Changes to a nanobody against the ribonuclease P protein component

The target is the ribonuclease P protein component from a Rhodospirillaceae bacterium: MPQTALISVLKKRSEFTAVSAVRKRFVTPGFIMQIAPRDPSLTPPIAYGLTTSKKMVSNLAVDRNRARRRLRALVQEYLPALGAPHTNYVFLARKEILSLPHATLRQDLEKAIQRLKL

The starting nanobody, numbered sequentially rather than by an antibody scheme, is: QVQLVESGGGLVQAGGSLRLSCAASGSLFGPNGYGWYRQAPGKQRELVATIFSSGHIFYADSVKGRFTISRDNAKNTVYLQMNSLKPEDTAVYYCRHLFNEGGILVAYWGQGTQVTVSS

This is the structural model for those sequences.
Amino acid sequence: MPQTALISVLKKRSEFTAVSAVRKRFVTPGFIMQIAPRDPSLTPPIAYGLTTSKKMVSNLAVDRNRARRRLRALVQEYLPALGAPHTNYVFLARKEILSLPHATLRQDLEKAIQRLKL
Amino acid sequence: QVQLVESGGGLVQAGGSLRLSCAASGSLFGPNGYGWYRQAPGKQRELVATIFSSGHIFYADSVKGRFTISRDNAKNTVYLQMNSLKPEDTAVYYCRHLFNEGGILVAYWGQGTQVTVSS
């Protein structure tokens, strides 16, 4: 039993494409959350991926890097406990993540996870 | 070698209350988070309540207003006060403590305590 990791990170482009193809998403001001089934044999049972883009966030790399860091911190803190088992999550950053309070982002994430089901 | 021991389970009539506790021993460091999960026969383990390292508390919708999670960091102990119990709350309840071990969050699970709510 892996006791050292609670969630894993999606690494392959095909994994991101597979999640997008399910077309289940929840939009918040700071991010969009997409979900898809995860192979029940995989450990850990939850995985996530992050996406930042010029179009959705900023032409400036410093802004995209900050958006990614803020989104990663949010997801890593809350998703291991809140996420549904056997689920792949993809989070797409939106520019508002750069200015929204952490408490707002947390509340939005909690709502997204509770409302969006496979 | 961290060990978690749940206690406080039992049989109770619907509408009744129970208080669960879970203490950690053998840890070199305090936990980074506490949680209660439950598993009914034939169902997947589900989150009931958690306290994050920030102190923020989350409850599953099914238990909001009825259950209260709390902690005593000095004793590495988490509690779950369960009020207005329903038969659907019947499950084995597991505590989970998160520890930061070398920069990696590690979950330790208790062995479980049975809660049975009769109608």
């Amino acid at each position: 039993m892996p006791q050292t990791a609670l969630i894993s990170v999606l690494k392959k482009r095909s994994e991101f494409t597979a999640v997008s193809a399910v077309r289940k998403r929840f939009v918040t001001p700071g991010f969009i959350m997409q979900i898809a089934p995860r192979d029940p044999s995989l450990t850990p049972p939850i995985a996530y991926g992050l996406t930042t883009s010029k179009k959705m966030v900023s032409n400036l790399a410093v802004d995209r890097n900050r958006a990614r860091r803020r989104l990663r911190a949010l997801v890593q803190e809350y998703l291991p406990a809140l996420g549904a088992p056997h689920t792949n999550y993809v989070f797409l950053a939106r520019k508002e993540i750069l200015s929204l309070p952490h408490a707002t982002l947390r509340q939005d994430l909690e709502k997204a996870i509770q409302r969006l089901k496979l | 070698q961290v060990q978690l021991v749940e206690s406080g389970g039992g049989l109770v009539q619907a509408g009744g209350s129970l208080r669960l506790s879970c203490a950690a021993s053998g840890s070199l460091f305090g936990p980074n988070g506490y949680g209660w999960y439950r598993q009914a026969p034939g169902k997947q383990r589900e989150l009931v309540a958690t306290i994050f390292s920030s102190g923020h508390i989350f409850y599953a919708d099914s238990v909001k207003g009825r259950f209260t999670i709390s902690r005593d960091n000095a004793k590495n102990t988490v509690y779950l006060q369960m009020n207005s119990l329903k038969p659907e709350d019947t499950a084995v309840y597991y505590c989970r403590h998160l520890f930061n071990e070398g920069g990696i969050l590690v979950a330790y699970w208790g062995q479980g305590t049975q809660v049975t709510v009769s109608s």

Every structure and change in binding described here is computed, not measured.

Step 1. Does F52R improve binding to the target?

Prediction: No, it makes modelled binding far worse, and the starting design remains the reference, the best design so far. The binder's F52, in CDR2, rests against target Y78, A81 and L82. Arginine brings a positive charge to this largely nonpolar patch, which may explain why the variant cannot be placed reliably on the target.

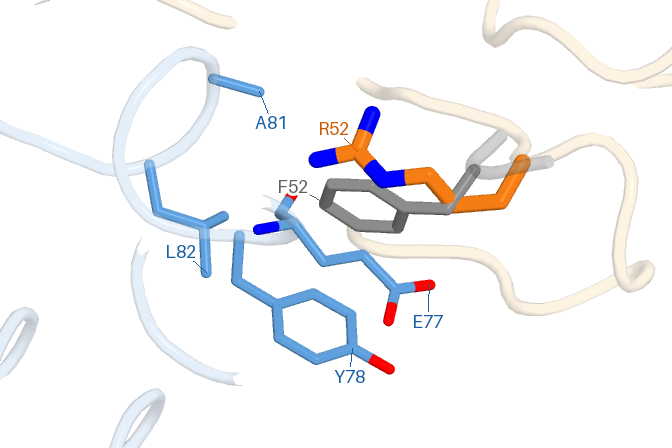
F52R laid onto the earlier design's pose, with the old side chain gray, the new one orange and target E77, Y78, A81 and L82 blue. Dashes in these pictures mark polar contacts in a single prediction; the text goes by what most predictions agree on, which may be fewer bonds.

Step 2. How would you characterise the binding outcome of F52V?

Prediction: Severely impaired binding is expected, so F52 stays. No dependable bound arrangement emerges. Valine is nonpolar but probably too short to span target Y78, A81 and L82 as the ring does, suggesting that size and shape matter here as well as hydrophobicity.

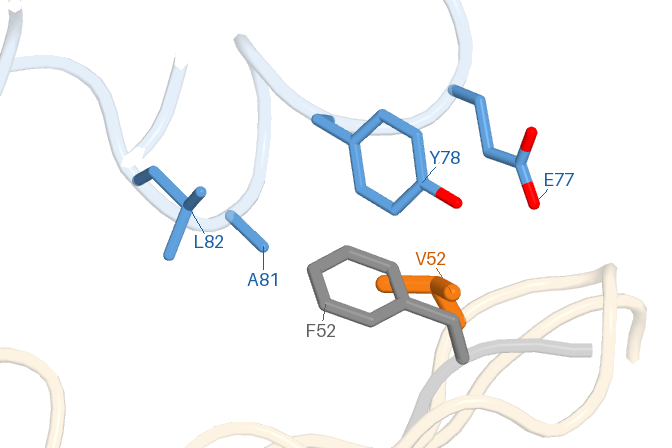
F52V beside target E77, Y78, A81 and L82.

Step 3. Judge the L105H variant: does binding to the target drop?

Prediction: No, computed binding climbs, and this variant becomes the reference. In CDR3, leucine only grazes target T4, A5 and L6. Histidine lies against target I7 and P80 and hydrogen-bonds to the backbone of Q76, while its own backbone pairs with that of L6. A ring that can both pack and hydrogen-bond plausibly suits this mixed surface. Binder R96 also gains contact with target A81, and binder L98 with target P80.

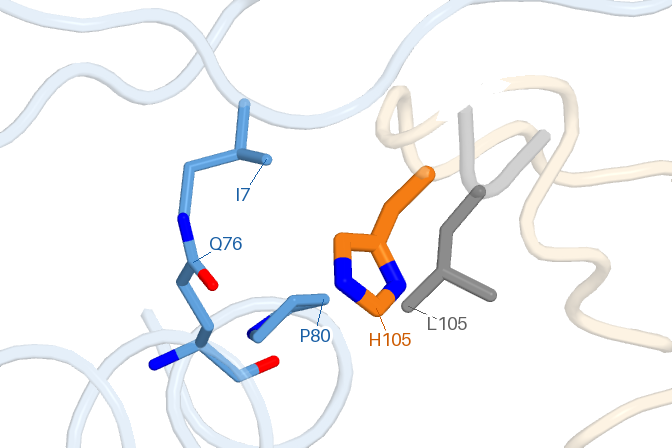
L105H, with the old binder laid onto the new pose, beside target I7, Q76 and P80.

Step 4. Would H56M be likely to compromise the binder's hold on the target?

Prediction: Yes, the hold is predicted to weaken greatly, and the change is dropped. The binder's H56, in CDR2, hydrogen-bonds to target R106 and E110 and leans on R106. Methionine is a poor partner for these charged helix residues, a likely reason that no convincing complex is found.

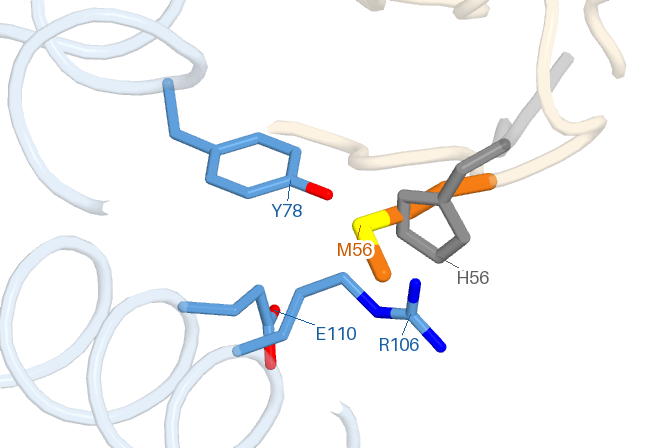
H56M with target Y78, R106 and E110.

Step 5. Is A107Y affinity-enhancing, affinity-reducing or affinity-neutral?

Prediction: Affinity-reducing, as modelled, so A107 stays. This CDR3 alanine touches target L6 and shares a backbone hydrogen bond with target T4. Tyrosine keeps the bond but rests on target P80 instead. Although binder Y108 gains contact with target P2, binder L98 leaves P80, and binder H105 loses its backbone bond to L6 and its contact with I7. The bulky ring seems to unseat the surrounding loop.

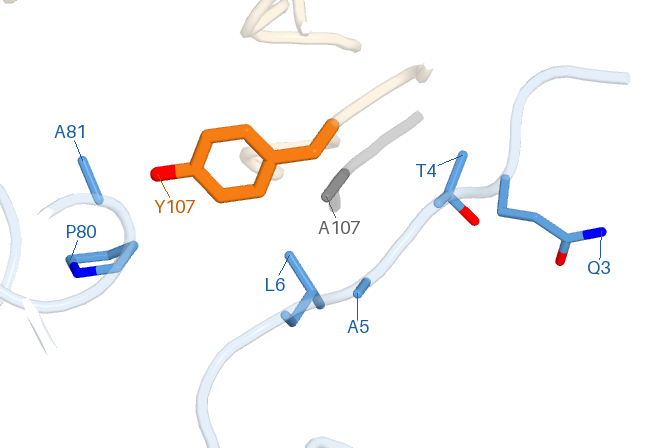
A107Y among target Q3, T4, A5, L6, P80 and A81.

Step 6. Is T50D any cause for concern about binding?

Prediction: Yes, binding is predicted to worsen sharply, and the reference stands. The binder's T50, in CDR2, only brushes target A81 and L82, yet the variant has no reliable placement. Burying a charged aspartate beside these nonpolar residues would probably be costly, however little the threonine touches them.

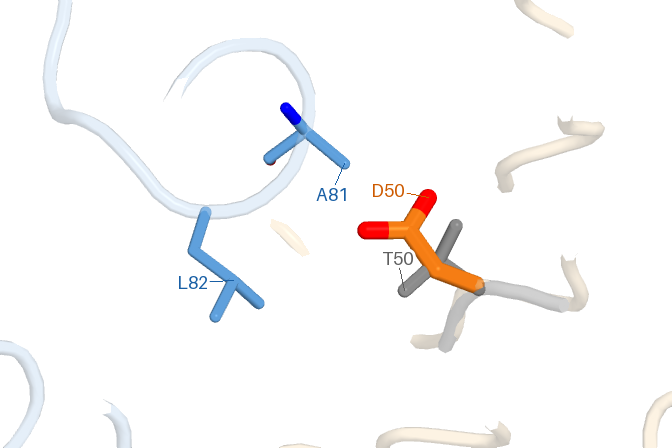
T50D laid onto the earlier design's pose, near target A81 and L82.

Step 7. Does S54D/F58P improve binding to the target?

Prediction: No, it makes computed binding far worse, and neither change is kept. In CDR2, S54 has no lasting target contact, whereas F58 lies across target L82, E110 and Q114. The variant yields no trustworthy complex. Proline removes the aromatic ring and may distort the backbone, but its effect cannot be separated from that of the new aspartate.

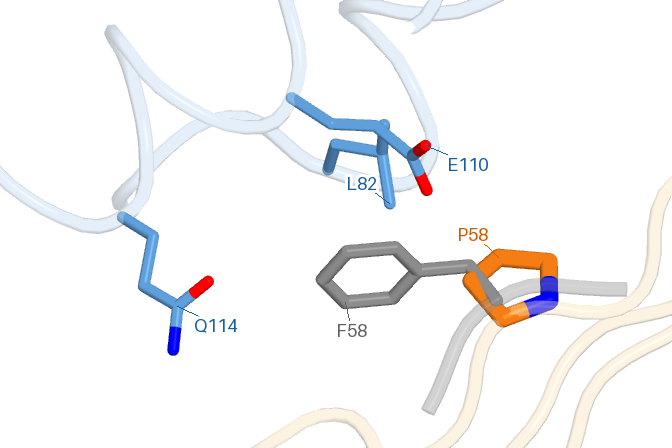
F58P with target L82, E110 and Q114.

Step 8. How would you characterise the binding outcome of R96L?

Prediction: Greatly impaired binding is expected, so R96 stays. At the base of CDR3, this arginine hydrogen-bonds to the backbone of target P80 and touches target A81. Leucine's shorter, nonpolar side chain cannot make that bond, which may be why the variant finds no clear position on the target.

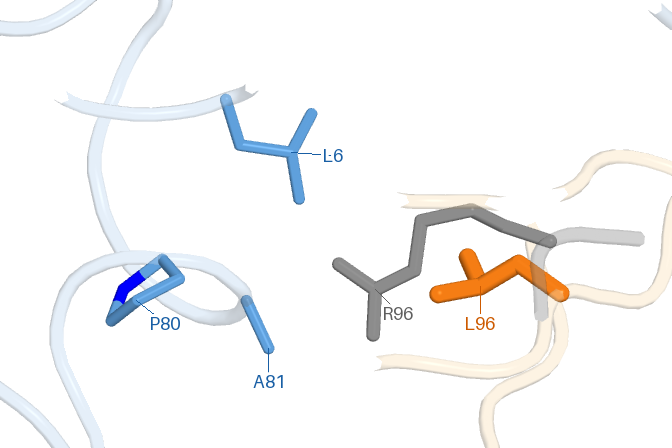
R96L near target L6, P80 and A81.

Step 9. Judge the L98I/Y108L variant: does binding to the target drop?

Prediction: No, predicted binding climbs, and both CDR3 changes join the reference. Binder I98 keeps leucine's contacts with target L6 and P80 and also reaches A81. Binder Y108 rests on target Q3, whereas L108 merely skims M1, P2 and Q3. Isoleucine's branching may fit the nonpolar patch more closely, but the changes arrive together, so neither can take the credit.

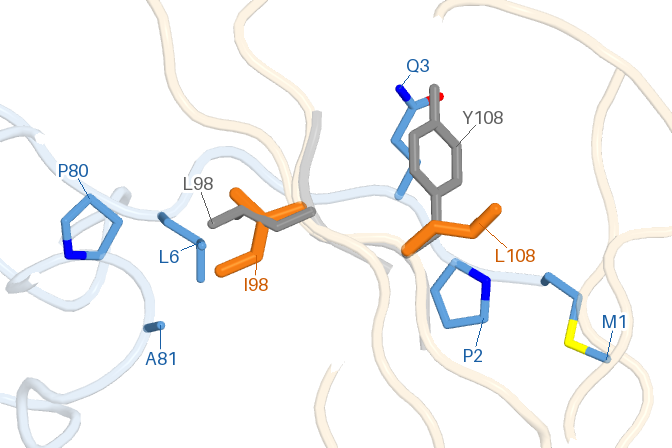
L98I/Y108L with target M1, P2, Q3, L6, P80 and A81.

Step 10. Would I57T be likely to compromise the binder's hold?

Prediction: Unlikely; the modelled hold stays about the same, and the change is not carried forward. Neither residue at this CDR2 position engages the target steadily, although both its neighbours do, so the side chain probably points away. A new contact between binder I104 and target A5 brings no evident benefit.

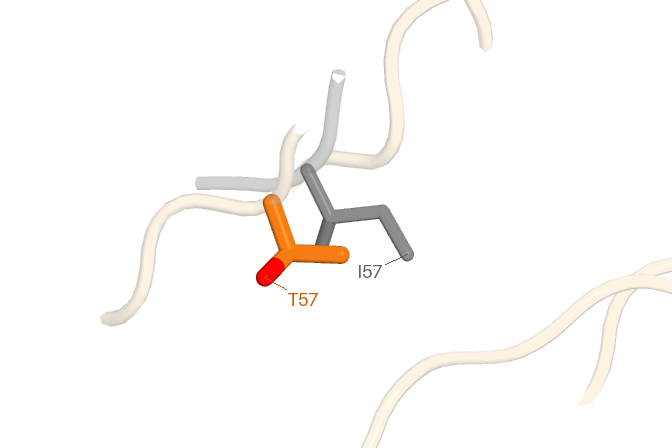
I57T, with no target residue close enough to be drawn.

Step 11. Is I98V affinity-enhancing, affinity-reducing or affinity-neutral?

Prediction: Roughly affinity-neutral, as computed, and the reference keeps I98. Valine meets the same target residues, L6, P80 and A81, so a smaller branched side chain appears sufficient here. Elsewhere, binder I104 picks up target A5 while binder F58 loses touch with target Q114.

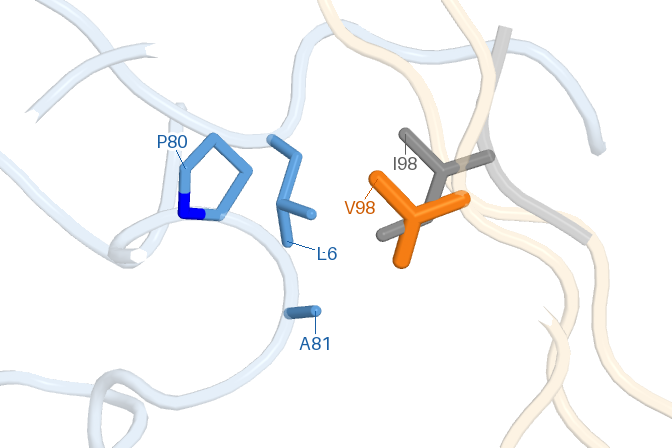
I98V beside target L6, P80 and A81.

Step 12. Is F58L any cause for concern about binding?

Prediction: Yes, binding is predicted to be much worse, so F58 stays. Leucine still touches target L82 and E110 but misses Q114, and the binder's framework residue L47 comes off L82. New hydrogen bonds from binder S54 to target E77 do not compensate. Since step 11 loses the Q114 contact at no apparent cost, poorer packing around target L82 is the likelier explanation.

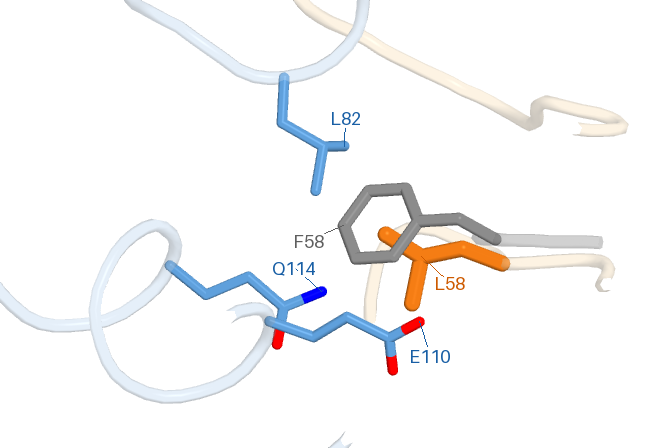
F58L with target L82, E110 and Q114.

Step 13. Does H105L improve binding to the target?

Prediction: No, restoring leucine makes modelled binding worse, and H105 stays. Leucine touches target L6 and Q76 and keeps the backbone pairing with L6, so that pairing does not require histidine. It gives up the contacts with target I7 and P80 and the hydrogen bond to Q76.

Further away, binder F52 and S53 engage target E77, but binder Y37 loses its bond to the backbone of target A81, and binder L47 and F58 leave target L82 and E110, respectively. Histidine may therefore help set how the whole nanobody sits.

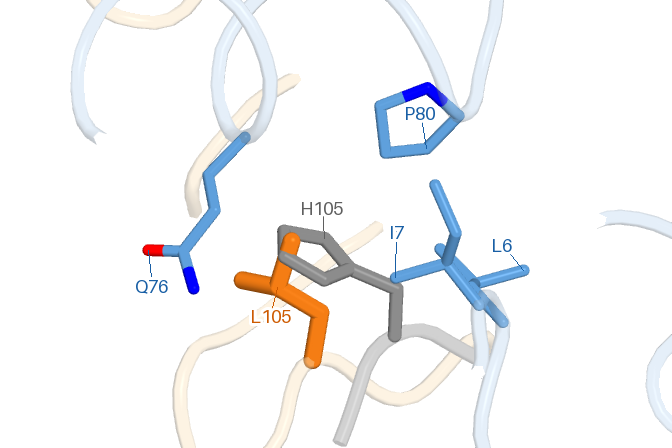
H105L among target L6, I7, Q76 and P80.

Step 14. How would you characterise the binding outcome of H56Q?

Prediction: Impaired binding is expected, and the reference stands. Glutamine preserves the hydrogen bond and packing with target R106 but lacks the bond to target E110. The setback is milder than with methionine, consistent with a site that rewards polar bonding to both charged residues.

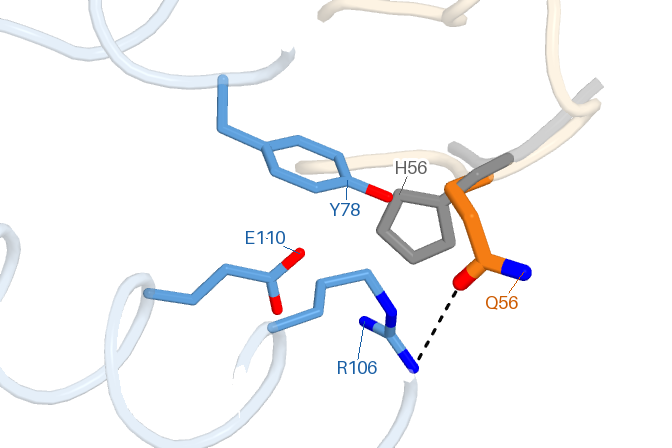
H56Q beside target Y78, R106 and E110.

Step 15. Judge the G33A variant: does binding to the target drop?

Prediction: No, computed binding climbs, and G33A enters the reference. This CDR1 glycine has no persistent target contact, and alanine only just reaches target A81. So light a touch hardly explains the gain. The methyl group might fill a small gap or stiffen the backbone.

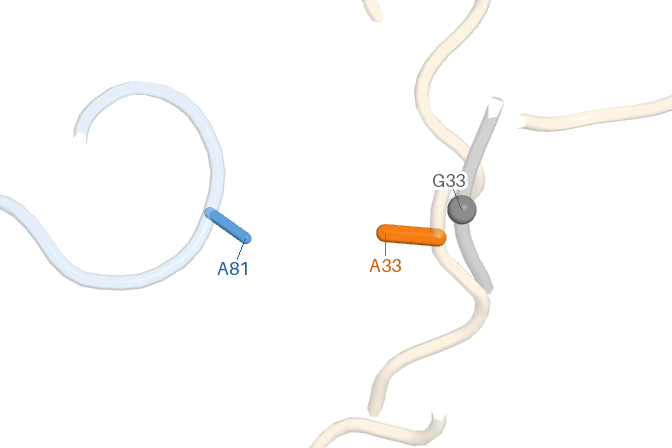
G33A near target A81.

Step 16. Would N32L be likely to compromise the binder's hold?

Prediction: Unlikely; the hold is expected to stay much the same, and the reference keeps N32. Neither asparagine nor leucine at this CDR1 position makes a lasting target contact, which probably explains why polarity matters little here.

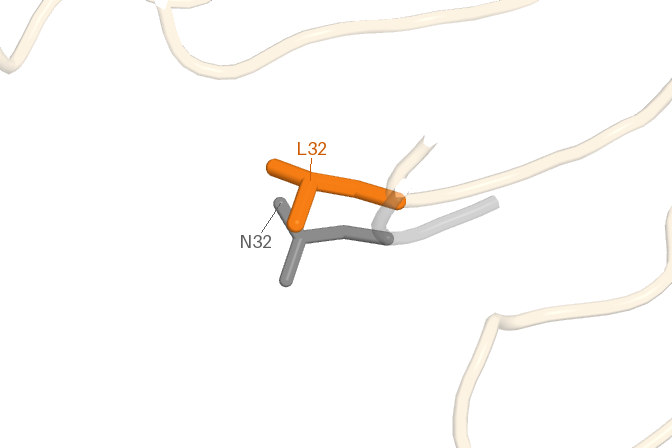
N32L, with no target residue near enough to show.

Step 17. Is G30A affinity-enhancing, affinity-reducing or affinity-neutral?

Prediction: About affinity-neutral, as modelled, so G30 stays. This CDR1 position has no steady contact with the target before or after. The benefit of the same swap at binder position 33 thus seems specific to that site.

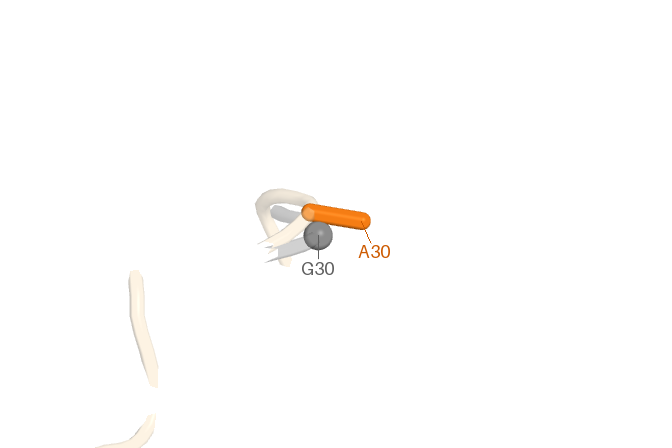
G30A, with no target residue close enough to appear.

Step 18. Is N32L/I57T any cause for concern about binding?

Prediction: No, it is predicted to leave binding about where it is, and the reference is unchanged. Binder L32 still has no steady target contact, and binder T57 only grazes target E110. Two changes that are neutral separately remain so together.

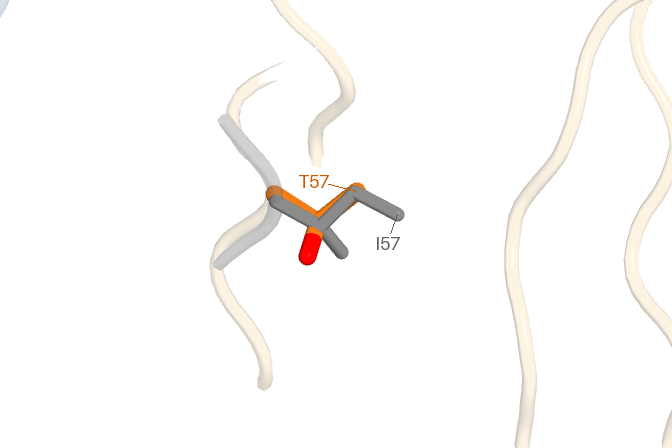
I57T from the paired change, with no target residue close enough to be drawn.

The best design overall is the reference from step 15, carrying G33A/L98I/L105H/Y108L: QVQLVESGGGLVQAGGSLRLSCAASGSLFGPNAYGWYRQAPGKQRELVATIFSSGHIFYADSVKGRFTISRDNAKNTVYLQMNSLKPEDTAVYYCRHIFNEGGIHVALWGQGTQVTVSS

It is predicted to bind far better than the starting nanobody, although confidence in its modelled interface is only moderate.

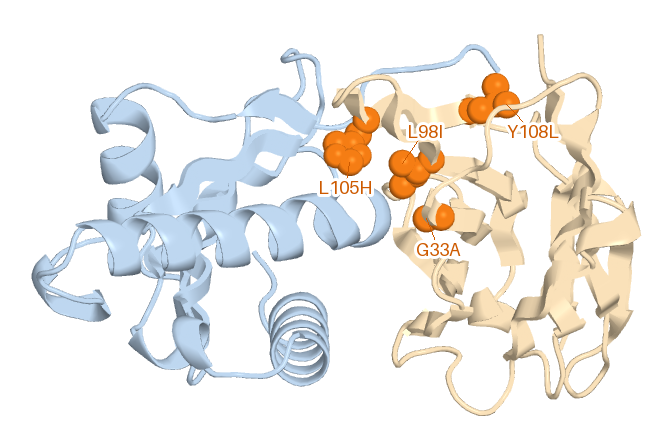
The whole final complex, with the target pale blue, the binder pale orange and the side chains that differ from the start as orange spheres.

Against this target, the predictions favor a binder that covers the nonpolar surface formed by target L6, Y78, P80, A81 and L82. That means aromatic rings at binder positions 52 and 58, a branched hydrophobic residue such as isoleucine or valine at 98, and a small alanine at 33 and 107, with framework L47 also meeting target L82.

They also favor polar partners around that surface. Binder H56 bonds to target R106 and E110, and binder R96 reaches the target backbone at P80 or, in the final complex, A81. Binder H105 lies on target I7 and P80 and pairs its backbone with L6, though its bond to Q76 is not seen in the final complex. Binder Y37, Y59, D61 and E101 add hydrogen bonds, and binder V106 touches target Q3 and T4, but these positions are untested.

The predictions disfavor arginine or aspartate beside target A81 and L82, smaller replacements for the binder's rings at 52 and 58, nonpolar replacements at 56, 96 or 105, and a bulky ring at 107. Even glutamine falls short at 56. Binder positions 30, 32 and 57 tolerate the changes tried, with no predicted gain.